Client: The target is a DUF721 domain-containing protein from Barnesiella, possibly just one domain of it: MQRKETQSIGDILDEILQTQKLDIGLDGARARQAWQETMGEVVAQYTEQLSYEKGTLIVTLTSAILRNELFMCRSQIIQKLNDKIGRQTIQNIIFK

The starting nanobody, numbered sequentially rather than by an antibody scheme, is: QVQLVESGGGSVQAGGSLRLSCAASGNTSSLAVMGWFRQGPGKEREGVASIMLGGDLTYYTDSVKGRFTISQDNAKNTIYLQMNSLKPEDTAMYFCAGQGKTREPSFSLEAMDYWGRGTQVTVSS

Predicted structure:
């Protein structure tokens, strides 16, 4: 789509794109916050990285044992995180 | 050293409810996980419900999902098991267990460092 160079129309299009990017970032930030609030101190010590992409939360854990434990609880974790977020933001979790 | 004391067991008719409590004392700040295990007549001990202390993450065995709820009161160093819609197959000795922070958190029976004496739950038809 060609962006219009007129001040009002071009500014409106840029604002929409930035707003959509901010909405995607807010969903990721909400998911990250929900993870920290839900999992508590012990799991946080083993959580190396969190990323969120298109409904998928990607969690990098430093322990294979904990990874396996959390995988077995995956559907419950999704429900608890979405409850904290207040909407169905997370559809799936990948544990690495 | 941590001591775990269960209470709230008893007899109830099928469909009834019971609430178990487990109070932890001693070096309770060293605990990472607490949970409930049970052993029915002639059966091996199995996990029922467990919780990561200080968070909301829980585990439930399939046969109790939707009927049992584990919760914690960190100020009292106590966990609870609300058991609703009880069935005769829930009859067992229920044990409180805890895991210290010295290794990776796990809900498995083999990961538990501390055990209570148990409280009997009997569900009659």
């Amino acid at each position: 789509m060609q962006r219009k160079e007129t001040q009002s129309i071009g500014d409106i299009l840029d604002e929409i794109l930035q707003t959509q990017k901010l909405d995607i970032g807010l969903d990721g930030a909400r998911a990250r916050q929900a993870w920290q609030e839900t999992m508590g101190e012990v799991v946080a010590q083993y959580t190396e990285q969190l990323s969120y992409e298109k409904g998928t939360l990607i969690v990098t854990l430093t322990s294979a044992i904990l990874r396996n434990e959390l995988f077995m609880c995956r559907s419950q974790i999704i429900q608890k995180l979405n409850d904290k977020i207040g909407r169905q933001t997370i559809q799936n979790i990948i544990f690495k | 050293q941590v001591q775990l004391v269960e209470s709230g067991g008893g007899s109830v008719q099928a469909g009834g409810s019971l609430r178990l409590s487990c109070a932890a004392s001693g070096n309770t700040s060293s605990l990472a996980v607490m949970g409930w295990f049970r052993q029915g007549p002639g059966k091996e001990r199995e996990g029922v419900a467990s919780i990561m202390l200080g968070g909301d993450l829980t585990y439930y065995t399939d046969s109790v999902k939707g009927r049992f709820t584990i919760s914690q009161d960190n100020a009292k160093n106590t966990i609870y098991l609300q058991m609703n819609s009880l069935k005769p197959e829930d009859t067992a000795m229920y044990f409180c267990a805890g895991q210290g922070k010295t290794r990776e958190p796990s809900f498995s029976l083999e990961a538990m460092d501390y055990w209570g004496r148990g409280t009997q739950v009997t569900v009659s038809s």

Where do they meet?

Consultant: On a mostly helical surface, around target residues 38 to 46 and 63 to 84. The binder's CDR2 lies by target Met39, Ile77 and Lys80, its CDR3 by target Tyr46 and Ser63, and its CDR1 by target Val42. All structures and outcomes here are computed, not measured.

Client: What does E104V+P105W do in CDR3?

Consultant: The predicted effect is strongly negative. Binder Glu104 normally hydrogen-bonds to target Ser63, and both original residues rest against target Tyr46. With that polar group gone and a bulky ring added, the variant cannot be placed reliably, though either mutation could be responsible.

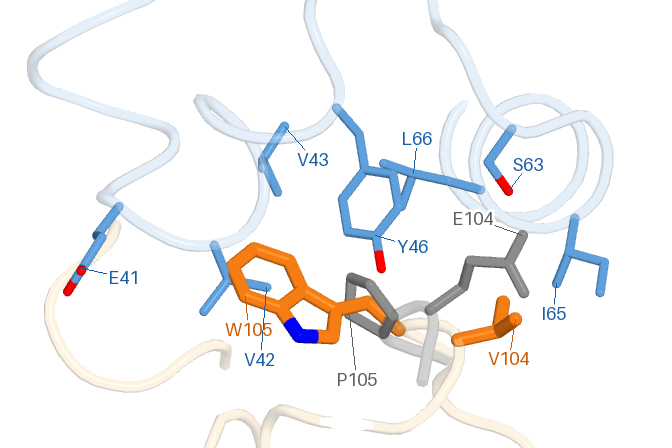
E104V+P105W overlaid on the earlier pose near target Val42, Tyr46 and Ser63, with old side chains gray, new ones orange and target residues blue. Only one of the repeated predictions is pictured each time, with dashes for its possible hydrogen bonds; the text follows the consensus of the predictions, so the two can differ.

Client: And D56Y+S106F, across CDR2 and CDR3?

Consultant: It ranks far lower, with no dependable binding position. Tyrosine cannot replace binder Asp56's salt bridge to target Lys84, and phenylalanine puts a nonpolar ring near target Glu69. Either could hurt.

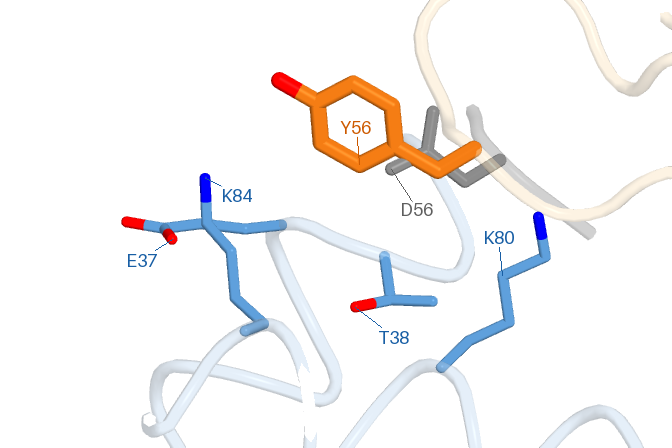
D56Y with target Thr38, Lys80 and Lys84.

Client: What about F107W in CDR3?

Consultant: The ranking hardly moves. Binder Phe107 only grazes target Glu69, while the larger tryptophan lies against both Glu69 and Cys73. That extra contact brings no clear gain, so the starting design remains the running best.

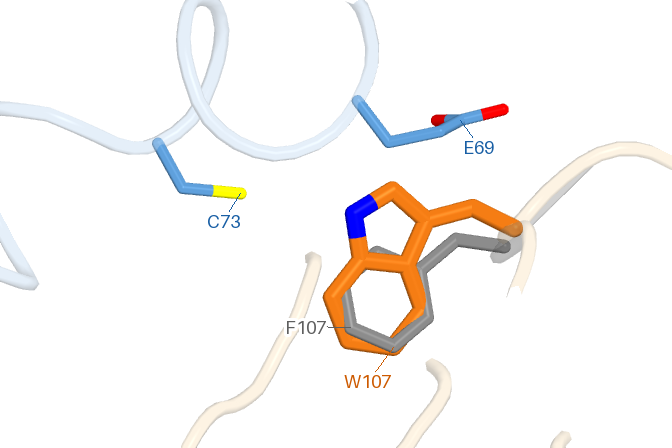
F107W with target Glu69 and Cys73.

Client: How does E104L fare?

Consultant: It is much less likely to bind, by the model, and its placement is uncertain. Leucine could cover target Tyr46 and Ile65 but cannot hydrogen-bond to Ser63, which suggests the glutamate's polar tip matters.

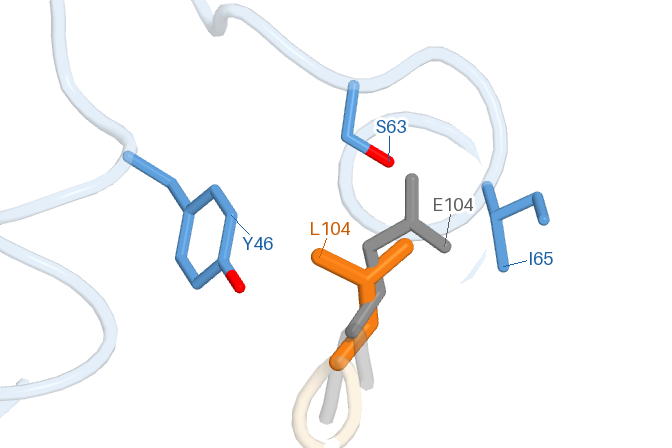
E104L with target Tyr46, Ser63 and Ile65.

Client: And T102G, in the same loop?

Consultant: The predicted effect is neutral, and it is not kept. Neither threonine nor glycine makes lasting contact with the target here.

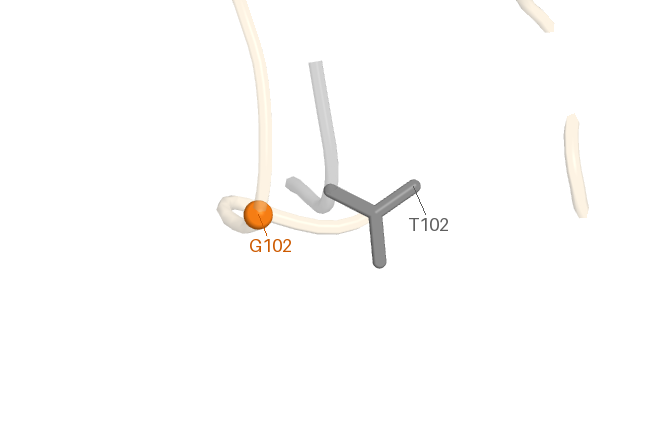
T102G, with no target residue close enough to draw.

Client: What happens with F107W+M112F, both in CDR3?

Consultant: This ranks higher and becomes the running best. Binder Trp107 rests on target Cys73 and gains a backbone hydrogen bond to Glu69. Position 112 stays off the target before and after. Since F107W alone is neutral, Phe112 may help position the loop, but that is an inference.

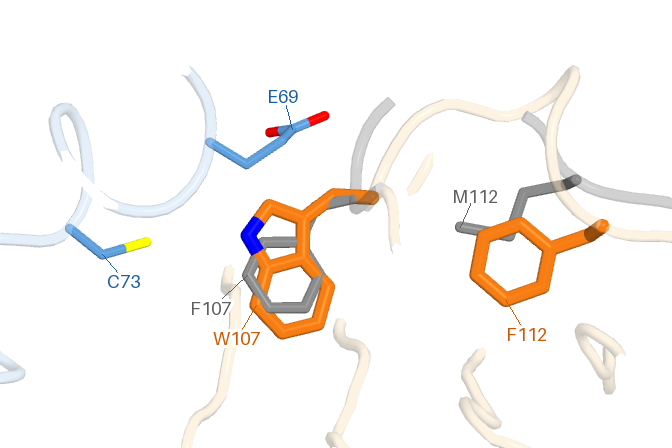
F107W+M112F with target Glu69 and Cys73.

Client: In CDR2, what does L57F do?

Consultant: The design is less likely to bind, by the model. Binder Leu57 nestles among target Met39, Gln76 and Ile77. Phenylalanine keeps those neighbors and also reaches Leu70 and Cys73, so lost contact is not the explanation. A flat ring may simply fit less comfortably than branched leucine.

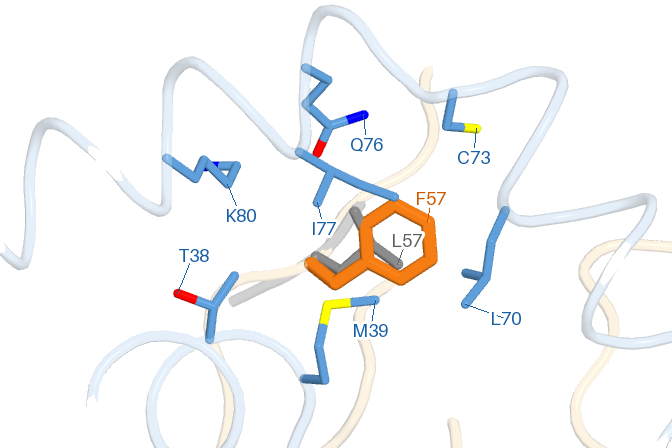
L57F with target Met39, Leu70, Cys73, Gln76 and Ile77.

Client: How about E104N?

Consultant: Its predicted effect is negative. Asparagine preserves the hydrogen bond to target Ser63 and the contact with Tyr46, and also touches Ile65, but binder Pro105 loses target Val42. Polarity alone seems insufficient, so glutamate's length or charge may count too.

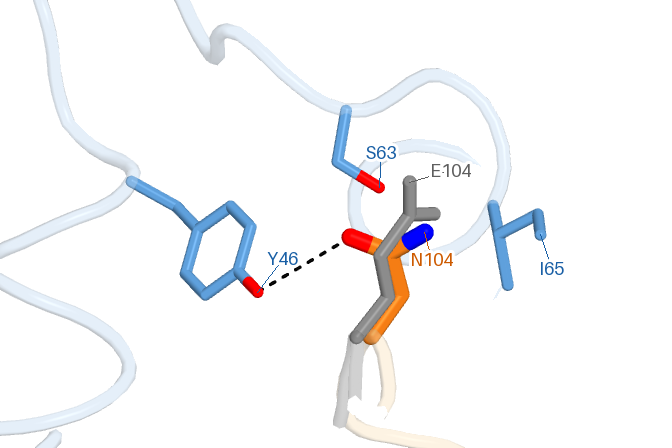
E104N with target Tyr46, Ser63 and Ile65.

Client: What comes of G55K+T58I in CDR2?

Consultant: The pair ranks much lower and has no trustworthy pose. Lysine adds a long, charged chain where binder Gly55 skims target residues 37 to 40. Isoleucine removes the hydroxyl that lets binder Thr58 hydrogen-bond to target Gln76. This step cannot separate the two.

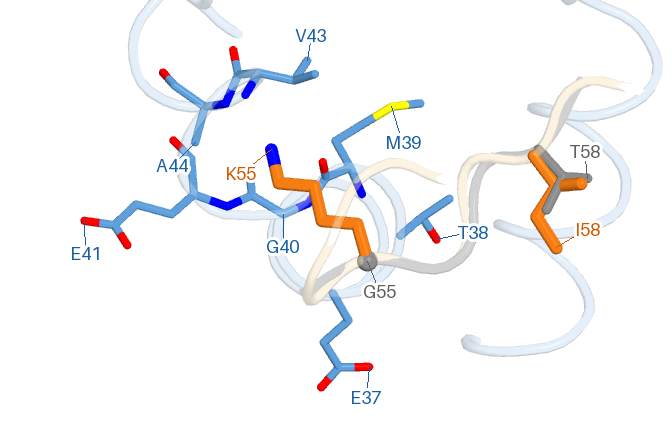
G55K+T58I overlaid on the earlier pose, with target Glu37, Thr38, Met39 and Gly40.

Client: And P105W by itself?

Consultant: The model makes it far less likely to bind. Binder Pro105 sits among target Val42, Tyr46 and Leu66. Tryptophan keeps the latter two but trades Val42 for Val43 and Leu70. The surroundings are hydrophobic, so the likelier problem is bulk or the loss of proline's backbone constraint.

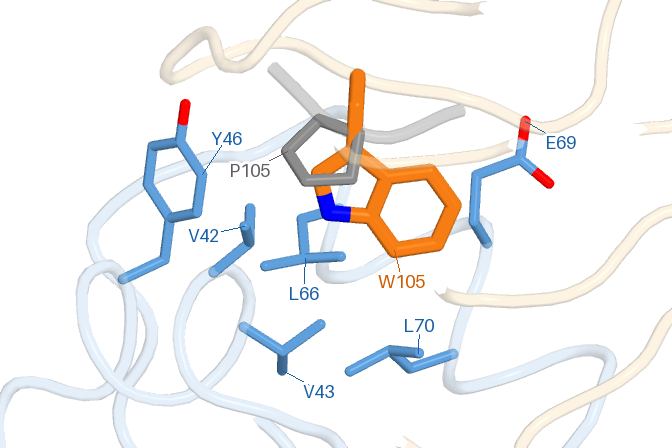
P105W with target Val42, Val43, Tyr46, Leu66 and Leu70.

Client: What does V33I do in CDR1?

Consultant: The predicted effect is positive, and it joins the running best. Neither residue steadily touches the target, and binder Pro105 even loses target Val42, so the contacts don't explain the gain. The extra carbon might improve packing within the nanobody.

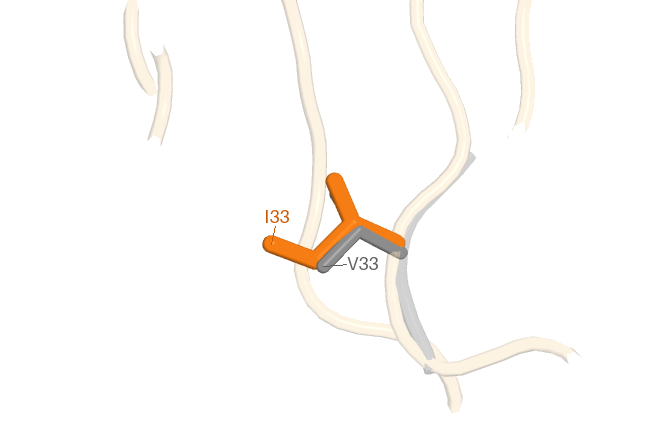
V33I, with no target residue near enough to show.

Client: How does A32T+P105L, in CDR1 and CDR3, compare?

Consultant: It ranks lower. Binder Thr32 touches target Val42 as alanine does, and Leu105 adds target Val42 and Val43 to proline's contacts. Binder Arg103 gains a backbone hydrogen bond to target Tyr46, but binder Leu57 loses its own to target Thr38, and binder Lys101 leaves Val42. The interface seems to shift without benefit.

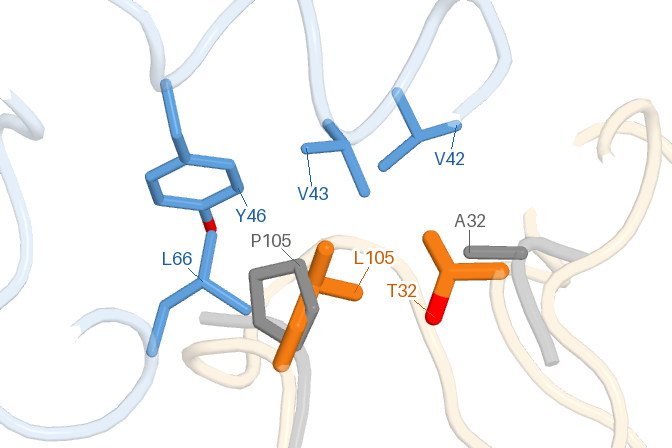
A32T+P105L with target Val42, Val43, Tyr46 and Leu66.

Client: And L57R?

Consultant: A large negative effect is predicted, and the complex becomes uncertain. Arginine would bring charge into leucine's hydrophobic spot by target Met39 and Ile77, close to positive Lys80. Together with L57F, this suggests a preference for a moderately sized aliphatic side chain.

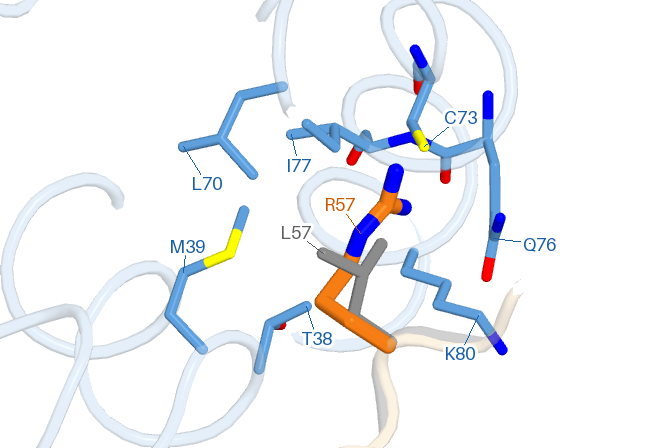
L57R overlaid on the earlier pose, with target Met39, Ile77 and Lys80.

Client: What about P105I+S108Y in CDR3?

Consultant: That design ranks far lower. Binder Ile105 keeps target Tyr46 and Leu66 and adds Val42, while binder Tyr108, like the serine, only brushes target Glu69. The Arg103 bond to target Tyr46 appears again, but binder Trp107 loses its backbone hydrogen bond to Glu69. Either mutation might distort the loop.

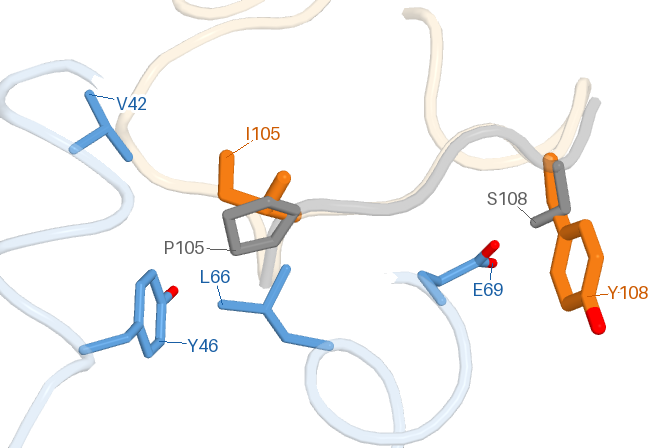
P105I+S108Y with target Val42, Tyr46, Leu66 and Glu69.

Client: And E104D+W107Q?

Consultant: By the model it is much less likely to bind, with no settled position on the target. Aspartate keeps the charge but has less reach toward target Ser63, and glutamine gives up the broad ring beside target Glu69. Their separate costs are unknown.

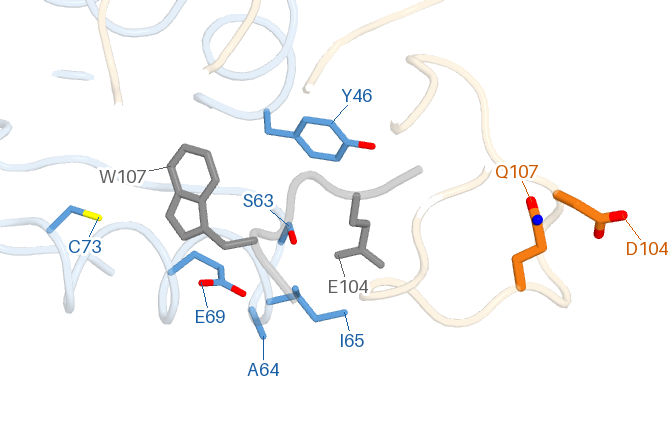
E104D+W107Q overlaid on the earlier pose, with target Tyr46, Ser63, Glu69 and Cys73.

Client: What does P105L do alone?

Consultant: The predicted effect is negative. Leucine keeps target Tyr46 but loses Leu66, although binder Arg103 again bonds to Tyr46. Every variant replacing Pro105 ranks lower, which suggests its small, rigid ring holds the loop in a useful shape.

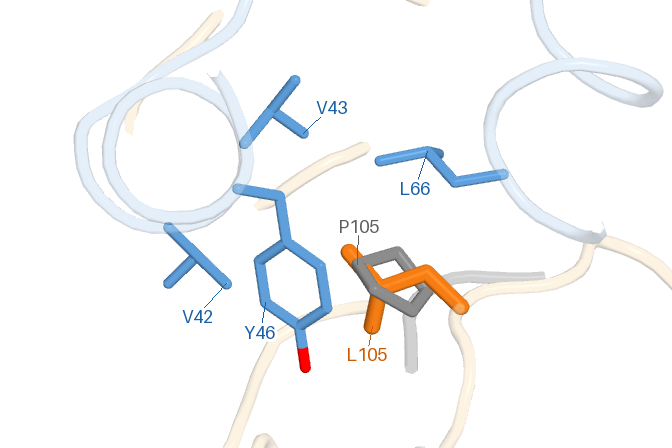
P105L with target Val42, Val43, Tyr46 and Leu66.

Client: How does G55A fare in CDR2?

Consultant: It ranks far higher and becomes the running best. Where glycine only skims the surface, alanine's methyl rests on target Met39. Binder Asp56 moves its salt bridge from target Lys84 to Lys80, binder Leu57 reaches target Cys73, and binder Tyr59 meets target Met72. Asp56 gives up its backbone bond to target Thr38, and binder Met52 leaves target Val43. The methyl plausibly settles CDR2 into a better position.

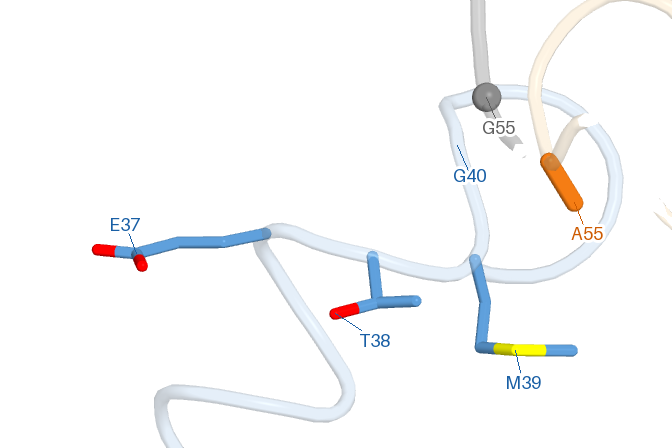
G55A with target Glu37, Thr38, Met39 and Gly40.

Client: And the reversion F112M?

Consultant: The ranking is essentially unchanged, so Phe112 stays. Neither side chain holds a contact with the target. Whatever phenylalanine contributes earlier, it appears dispensable in this background.

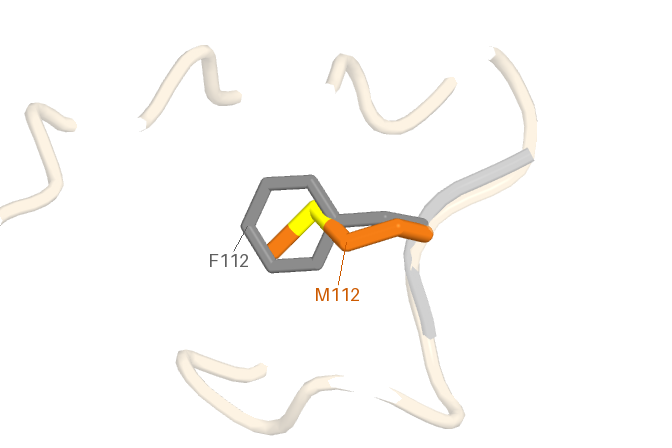
F112M, with no target residue within drawing range.

Client: Which design is best overall?

Consultant: The one carrying V33I+G55A+F107W+M112F. It ranks far higher than the start, and its interface is confidently predicted: QVQLVESGGGSVQAGGSLRLSCAASGNTSSLAIMGWFRQGPGKEREGVASIMLGADLTYYTDSVKGRFTISQDNAKNTIYLQMNSLKPEDTAMYFCAGQGKTREPSWSLEAFDYWGRGTQVTVSS

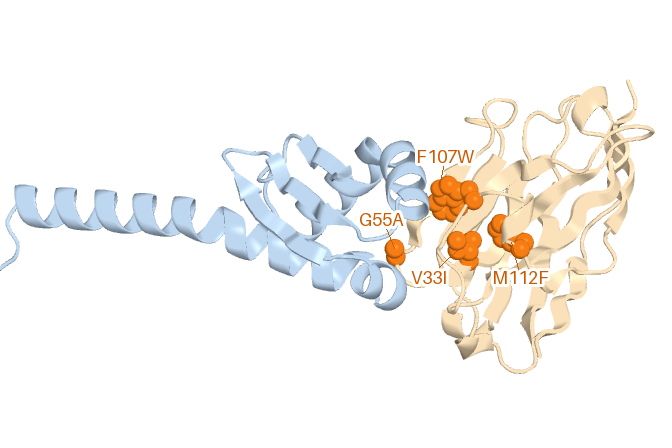
The whole final complex, with the target pale blue, the binder pale orange and side chains that differ from the start as orange spheres.

Client: So what does this target want from a binder?

Consultant: In CDR2, the predictions favor a small alanine at 55 against target Met39 and a leucine at 57 against target Cys73, Gln76 and Ile77. Binder Asp56 pairs with target Lys80 and binder Thr58 hydrogen-bonds to target Gln76, though neither is mutated alone.

In CDR3, they favor glutamate at 104 for target Ser63 and Tyr46, and proline at 105 among target Val42, Tyr46 and Leu66. Tryptophan at 107 covers target Glu69, Met72 and Cys73, although its benefit shows only alongside M112F. Away from the interface, isoleucine is preferred at 33.

The predictions argue against a ring or positive charge at 57, a nonpolar or shorter residue at 104, and larger replacements for Pro105. Close fit appears to matter more here than added bulk.